Mutations in a minibinder against a Gemmatimonadota methyltransferase

The target is a methyltransferase from a Gemmatimonadota bacterium, possibly a single domain of it: MREVHNDDNSDWSVAYRLFPGDVAYVWSPGGDQSVDFYNSIVASAFEIRYQIIWVKSNAPIGRGHYHVRHEPCWYAVRKDATAEWIGDRSQNTVWEIARNSKNETGHSTQKPLECMERPIRNHAGDVYDPFVGSGTTLIAAERQQRRCFAVELDPGYCDVAVRRWEEATGGQAQRQAAG

The starting design is a 70-residue minibinder: MSEDEKIRIYLVLIEEDENGKYAVGLLHFEKNKKGEFSTYYYYENLSFEEAKKRLEELAEELIEIYKELK

Predicted structure:
Amino acid sequence: MREVHNDDNSDWSVAYRLFPGDVAYVWSPGGDQSVDFYNSIVASAFEIRYQIIWVKSNAPIGRGHYHVRHEPCWYAVRKDATAEWIGDRSQNTVWEIARNSKNETGHSTQKPLECMERPIRNHAGDVYDPFVGSGTTLIAAERQQRRCFAVELDPGYCDVAVRRWEEATGGQAQRQAAG
Amino acid sequence: MSEDEKIRIYLVLIEEDENGKYAVGLLHFEKNKKGEFSTYYYYENLSFEEAKKRLEELAEELIEIYKELK
Repeated sequence: MREVHNDDNSDWSVAYRLFPGDVAYVWSPGGDQSVDFYNSIVASAFEIRYQIIWVKSNAPIGRGHYHVRHEPCWYAVRKDATAEWIGDRSQNTVWEIARNSKNETGHSTQKPLECMERPIRNHAGDVYDPFVGSGTTLIAAERQQRRCFAVELDPGYCDVAVRRWEEATGGQAQRQAAG
Repeated sequence: MSEDEKIRIYLVLIEEDENGKYAVGLLHFEKNKKGEFSTYYYYENLSFEEAKKRLEELAEELIEIYKELK
């Protein structure tokens, strides 16, 4: 369960079609773009339960009149499905999580690990990520001892994701011939 | 889980080689083996359109694996 980007996906719609899970956490840009994400989720037979807000520890200086300090996430569950919630009942929708230092992936969109781990801890089951990107979800799933089924449609991101897995586990990935 | 699970991560990916051709694979990562992963299906020397077709086939295979393992 992972971030979905509609704007840059004319040839990658297959990843959106193939979401097999019943629980989705969809990170989006704020503002009007978050409405586009909302509409695509509802159109896919999901019901949105909450909007979660990641509040960053500081606001980087941007070009606009306000400096953005948050990112929203749609928490949704497929109609007629259960959320398989295993988290405690004391949590809320405002997540105060410090930003990463920028030095590991070359990706400006990398989120802190806790943003991915918290959803995984709160629900039973395997993790599916159709846009694994720099691999934060892979690492979160590994730390929570969950299986992860991922798709990466951009060749540039694949190398980053594998390298991050190597760093997190202490291993070294080696390709083997197809069997 | 106290016992190690051999296969934890399944990844469908696409790679571009130095000649502008593409390869598409379904890989898995073994938790208990340092730095090893296996490719179940691997297609190479593809045009972009051929790679899209194979990627869709492998993504559908991934979903079937997910359903069988649930």

The binder's first strand pairs with the target strand running from Cys148 to Glu152, and its third strand meets the target backbone at Gln174. Side chains from the binder's sheet reach target Leu138, Glu142 and Trp165, while its helix lies across a largely hydrophobic surface that includes target Val14, Leu18, Phe149 and Leu153. All structures and binding outcomes here are computed from modelled interfaces, and none is measured. Each variant is built on the best design so far, called the reference, and mutations always refer to the binder.

Ile14 to Val together with Phe37 to Leu raises predicted affinity greatly. On the first strand, the shorter valine keeps its contact with target Leu153 and gives up Pro155. On the third strand, Phe37 offers only backbone pairing with target Gln174, whereas leucine also packs against Trp165 and Ala173 and extends the pairing to Gln172. Leucine may let this strand seat more closely, though neither mutation is tested alone. Both are carried forward.

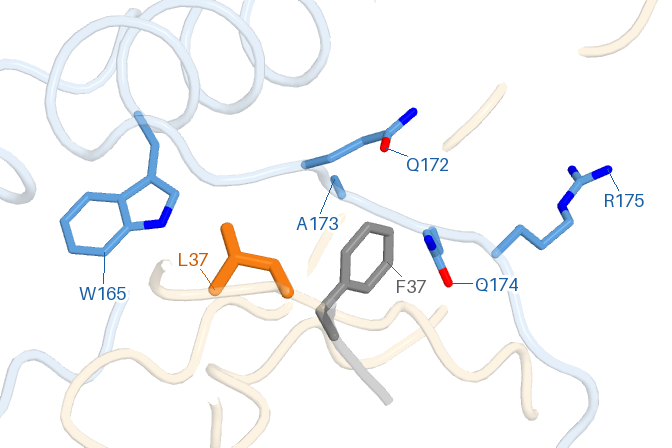
Phe37 to Leu, with the old side chain gray, the new one orange, and target residues including Trp165, Ala173 and Gln174 blue. In every panel, a dashed line is a polar contact in that particular model; the text goes by what most predictions agree on, which may be fewer bonds.

Much weaker binding is computed for Glu3 to Ser, Leu11 to Gln and Glu56 to Gln, with no reliable placement on the target. In the reference, neither Glu3 in a loop nor Glu56 on the helix has a steady partner, but binder Leu11, on the first strand, rests against target Ala150 and Val151. Putting a polar amide against that nonpolar patch is the likeliest cost. The reference stands.

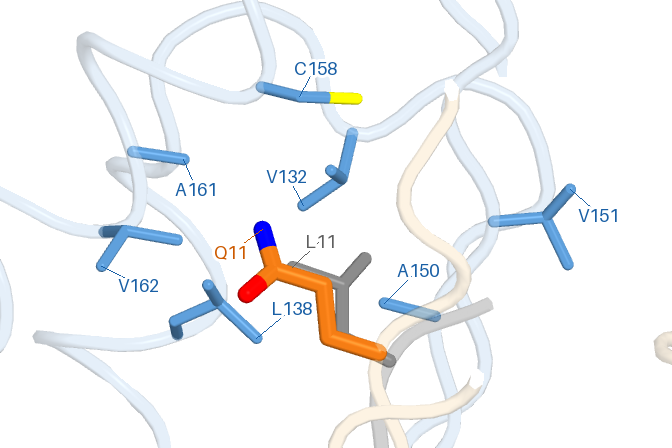
Leu11 to Gln, laid onto the reference pose, near target Leu138, Ala150 and Val151.

Carrying Phe29 to Leu and Phe48 to Ile, the design is expected to bind far more weakly than the reference, and it is set aside. Phe29 on the second strand normally meets target Trp165, and Phe48 on the helix meets target Leu153. The smaller aliphatic side chains may not fill the space the rings leave, but the variant's pose is too uncertain to show which change matters.

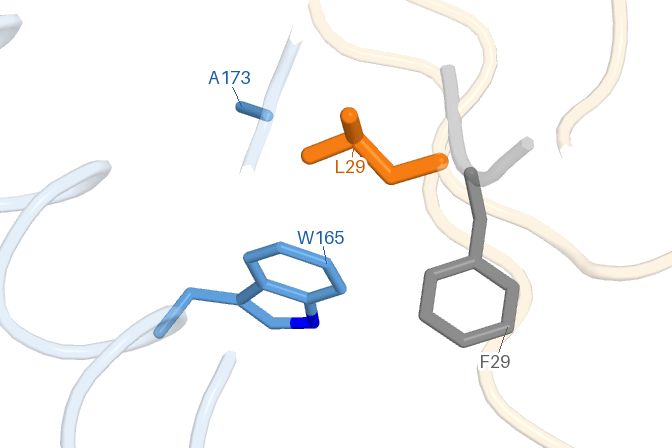
Phe29 to Leu beside target Trp165 and Ala173.

Against the reference, Val14 to Ala, Tyr22 to Phe and Tyr66 to Ala are predicted to be much weaker, and the model finds no convincing complex. The alanines cut back side chains that cover target Leu153 (from position 14) and Pro20, Asp126 and Phe149 (from position 66 on the helix). Binder Tyr22, on the second strand against target Pro155, loses only its hydroxyl. Lost packing is a plausible cause, and none of these mutations is kept.

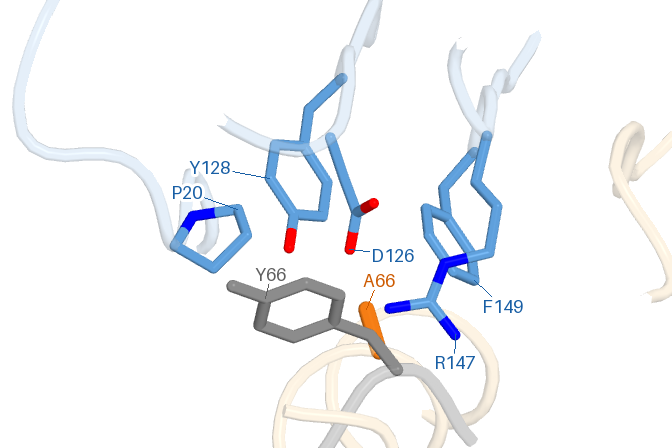
Tyr66 to Ala near target Pro20, Asp126 and Phe149.

Following Tyr41 to Arg, Lys52 to Arg and Glu56 to Trp, the modelled binder holds the target more strongly. Where the glutamate has no lasting contact, tryptophan spreads over target Val14, Ala15, Pro130, Phe131 and Val151 and hydrogen bonds to Asp11. An indole suits such a site, pairing a broad nonpolar face with a hydrogen bond donor. Nearby on the helix, Arg52 preserves the lysine's salt bridge to target Asp11, while Arg41 on the third strand brings a like charge close to target Arg175. Trp56 is an attractive explanation but is not isolated, and all three enter the reference.

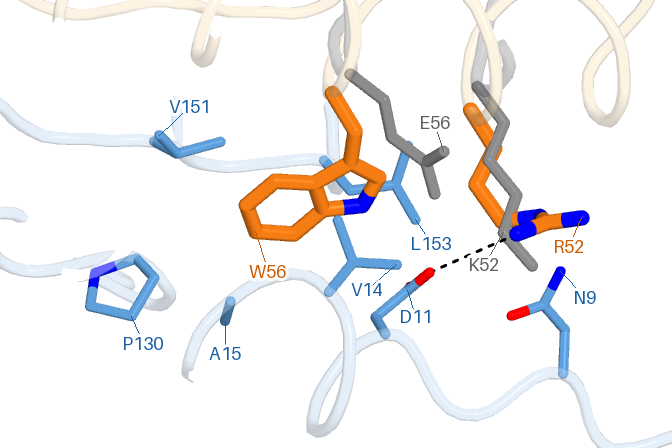
Glu56 to Trp and Lys52 to Arg among target Asp11, Val14, Pro130, Val151 and Leu153.

With Phe29 to Arg alone, predicted binding improves. The phenylalanine lies against target Leu138 and Trp165. Arginine still touches Trp165, reaches Thr169 and forms a salt bridge with target Glu142, and binder Leu27 now meets Trp165 as well. The position appears to straddle a hydrophobic patch and its acidic rim, which would suit a long side chain with a positive tip. Arg29 is carried forward.

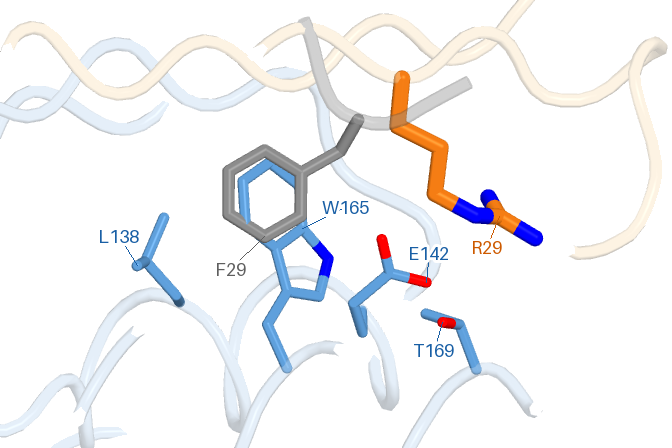
Phe29 to Arg with target Leu138, Glu142, Trp165 and Thr169.

Arg8 to Lys with Thr39 to Ile raises the computed affinity. Position 8, on the first strand, pairs with the backbone of target Cys148 either way. On the third strand, isoleucine retains the threonine's backbone bonds to target Gln174 and Gln176 and its contact with Arg175, and adds packing against Ala173. Further along, binder Arg41 now pairs with target Gln176 and Ala178. A more hydrophobic beta-branched residue may steady this longer pairing, although Lys8 could contribute. Both join the reference.

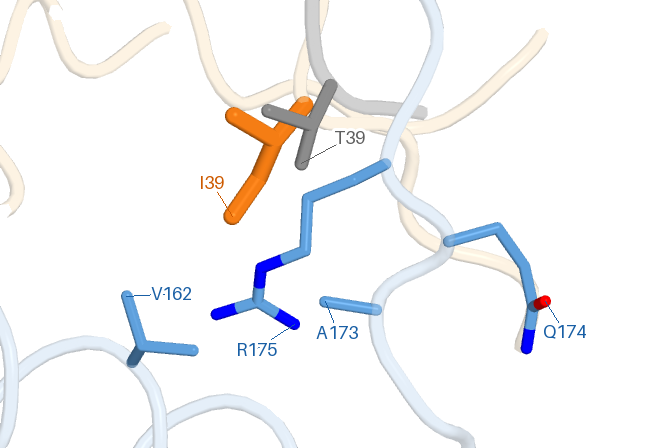
Thr39 to Ile near target Val162, Ala173, Gln174 and Arg175.

The calculation for Arg41 to Tyr, Glu44 to Thr and Tyr66 to Phe gives much weaker binding and no trustworthy pose, so the reference stays. Tyrosine removes the like charge beside target Arg175 and is present in earlier references, Glu44 sits in a loop without a steady target contact, and phenylalanine retains the ring that covers target Phe149. The contacts do not explain this result.

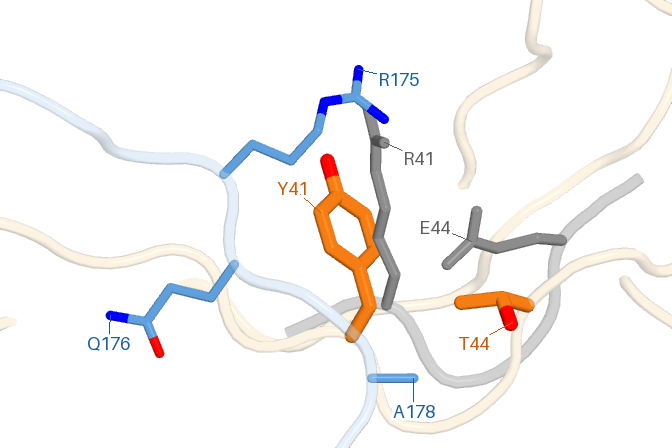
Arg41 to Tyr and Glu44 to Thr with target Arg175, Gln176 and Ala178.

Carrying Tyr22 to Trp, the design is predicted to be a far weaker binder than the reference. Tyrosine rests on target Pro155, but tryptophan finds no stable contact. Elsewhere, binder Ile9 loses target Ala141 and binder Ile63 loses target Tyr128. The larger ring probably fits poorly and shifts the binder, and Tyr22 is retained.

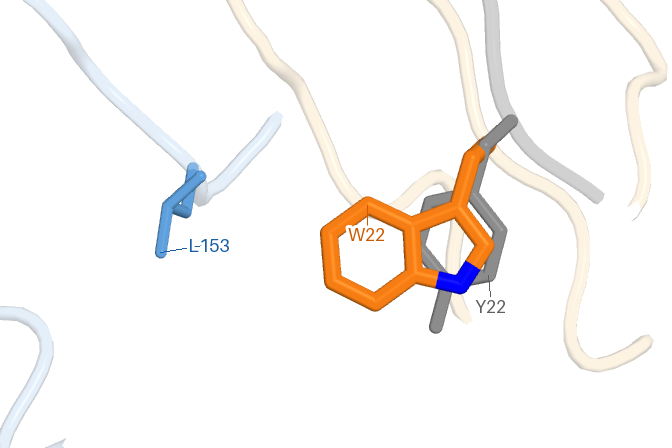
Tyr22 to Trp near target Leu153, with the old binder laid onto the new pose.

Compared with the reference, Leu13 to Phe, Arg52 to Lys and Tyr66 to Phe are about equivalent in modelled binding. Position 13 on the first strand still touches target Cys158, and lysine keeps the salt bridge to target Asp11. Phe66 holds the tyrosine's contacts and adds target Asp126 and Tyr128, which suggests that the hydroxyl is dispensable. Binder Arg41 loses its backbone pairing, however, so gains and losses may cancel. The variant is not adopted.

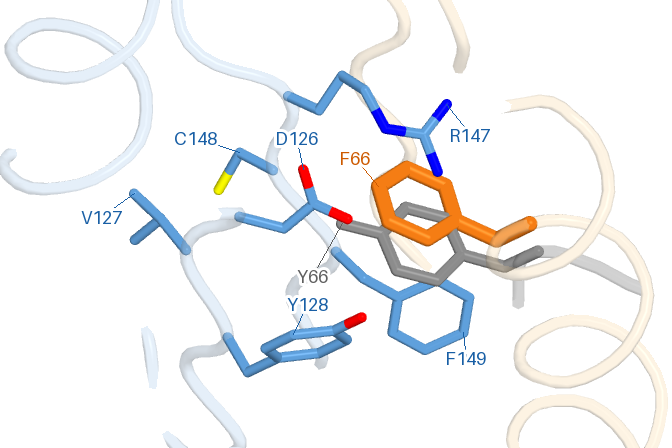
Tyr66 to Phe among target Asp126, Tyr128, Arg147 and Phe149.

Following Leu69 to Glu, the binder is expected to bind about as strongly as before. Either side chain, late in the helix, only grazes target Arg147. The glutamate forms no salt bridge, so an opposite charge at this edge seems to offer little. The reference keeps Leu69.

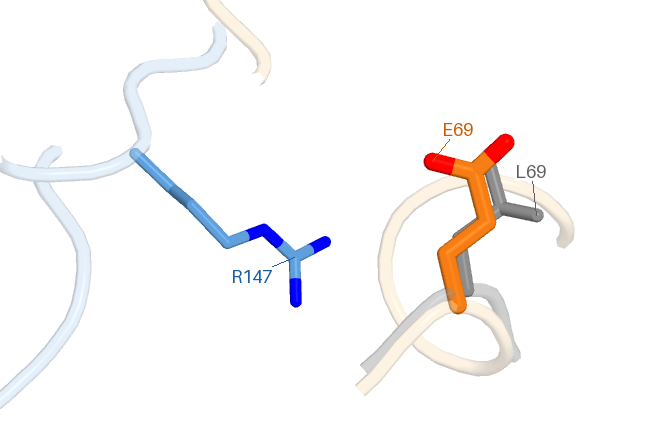
Leu69 to Glu beside target Arg147.

With Tyr42 to Trp, Phe48 to Met and Arg52 to Val, predicted binding deteriorates sharply. Position 42 on the third strand trades target Ala178 for Arg175. Methionine loses the phenylalanine's hold on target Leu153 and Pro155, and valine loses both Leu153 and the salt bridge to target Asp11. Loosening this stretch of helix is a likely cause, though the mutations cannot be separated, and all are dropped.

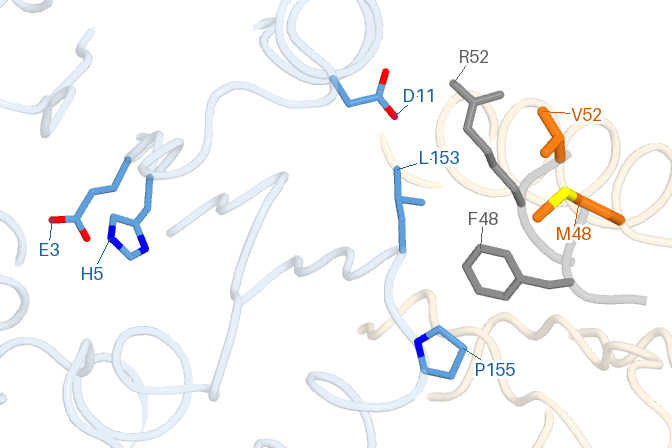
Arg52 to Val and Phe48 to Met near target Asp11, Leu153 and Pro155.

Ile39 to Leu lowers predicted affinity greatly. Leucine touches target Gln176 but gives up the isoleucine's packing with Ala173 and Arg175 and its backbone bonds. Binder Arg41 also comes unpaired, and binder Tyr42 leaves target Ala178. Threonine and isoleucine both support pairing here and both branch at the beta carbon, a shape that favors extended strands, so branching may matter more than hydrophobicity alone. Ile39 stays.

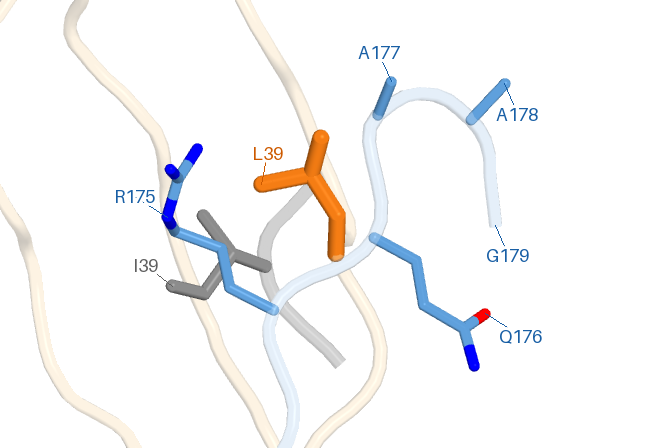
Ile39 to Leu along target Arg175 to Gly179, with the old binder laid onto the new pose.

Weaker binding is computed for Tyr22 to Ala, Phe48 to Tyr and Lys67 to Arg. Positions 22 and 48 both lose target Pro155, although the new tyrosine still reaches target Leu153. On the helix, Arg67 exchanges the lysine's packing against target Pro20 for a hydrogen bond to the backbone of target Leu18. Uncovering the prolines may cost more than that bond returns, and the reference is unchanged.

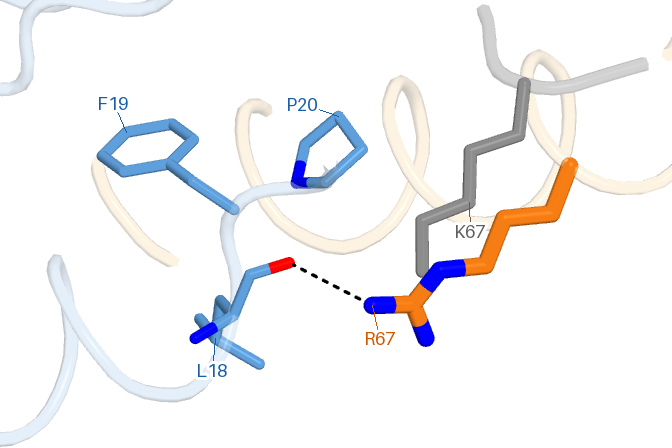
Lys67 to Arg beside target Leu18, Phe19 and Pro20.

Carrying Leu37 to Val and Ala59 to Leu, the design is expected to be much weaker than the reference, and it cannot be placed with confidence. Valine may be too short to reach target Trp165, Glu166 and Ala173 as leucine does. Ala59 on the helix just brushes target Leu18, Phe149 and Val151, and the gap there may be too narrow for leucine. Either could be responsible, and neither is kept.

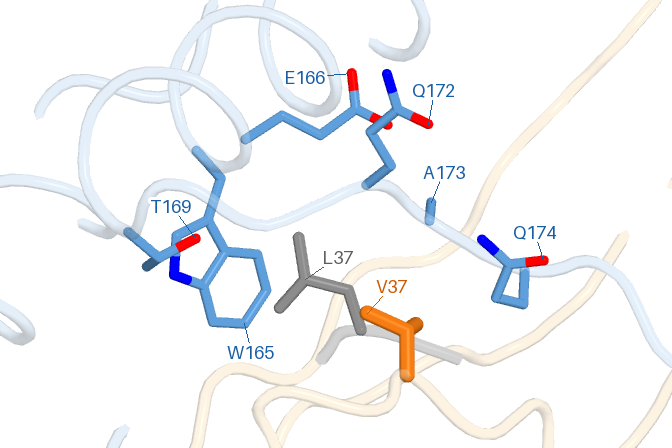
Leu37 to Val, laid onto the reference pose, near target Trp165, Glu166 and Ala173.

Set against the reference, Arg52 to Asn with Glu60 to Val is roughly equivalent in predicted binding. These helix positions lose their salt bridges to target Asp11 and Arg17 respectively, yet keep their packing against target Leu153 and Leu18. The charge pairs therefore seem to add little, perhaps because water competes for them. The reference stays.

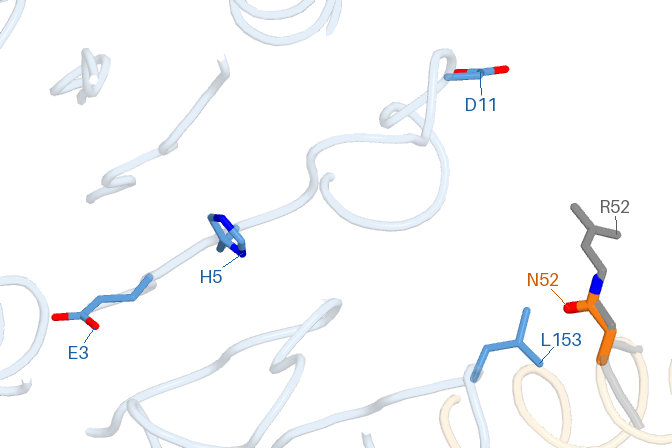
Arg52 to Asn near target Asp11 and Leu153.

The best design overall carries Arg8 to Lys, Ile14 to Val, Phe29 to Arg, Phe37 to Leu, Thr39 to Ile, Tyr41 to Arg, Lys52 to Arg and Glu56 to Trp. Its interface is confidently modelled, and it is predicted to bind far better than the start. Its sequence is: MSEDEKIKIYLVLVEEDENGKYAVGLLHREKNKKGELSIYRYYENLSFEEARKRLWELAEELIEIYKELK

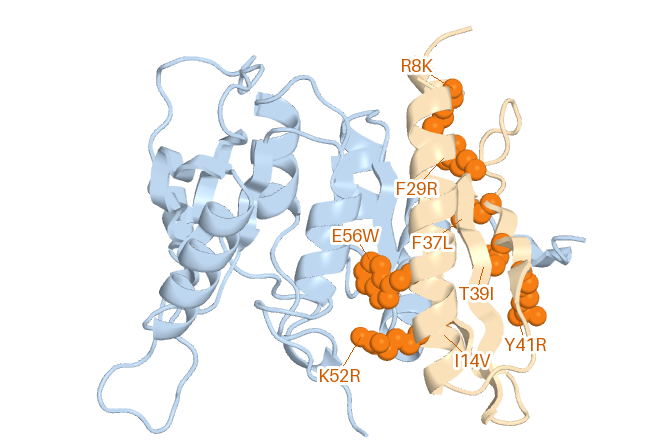
The whole complex, with the target pale blue, the binder pale orange and the side chains that differ from the start as orange spheres.

The predictions favor a binder that pairs with the target backbone along both Cys148 to Glu152 and Gln174 to Ala178. On the binder's sheet, they favor a nonpolar residue at 11, tyrosine at 22, arginine at 29 facing target Glu142, leucine at 37 and beta-branched isoleucine at 39. On its helix, they favor phenylalanine at 48 over target Leu153 and Pro155, tryptophan at 56 against target Pro130 and Phe131, and an aromatic ring at 66 over target Phe149. The preferences at 22, 29 and 39 rest on single mutations, and the others are inferred from combinations. Charge at binder positions 52, 60 and 69 appears to matter little. The predictions argue directly against tryptophan at 22 and leucine at 39, and more tentatively against a polar residue at 11, added bulk at 59, replacing Phe48, or trimming Leu37 or Tyr66.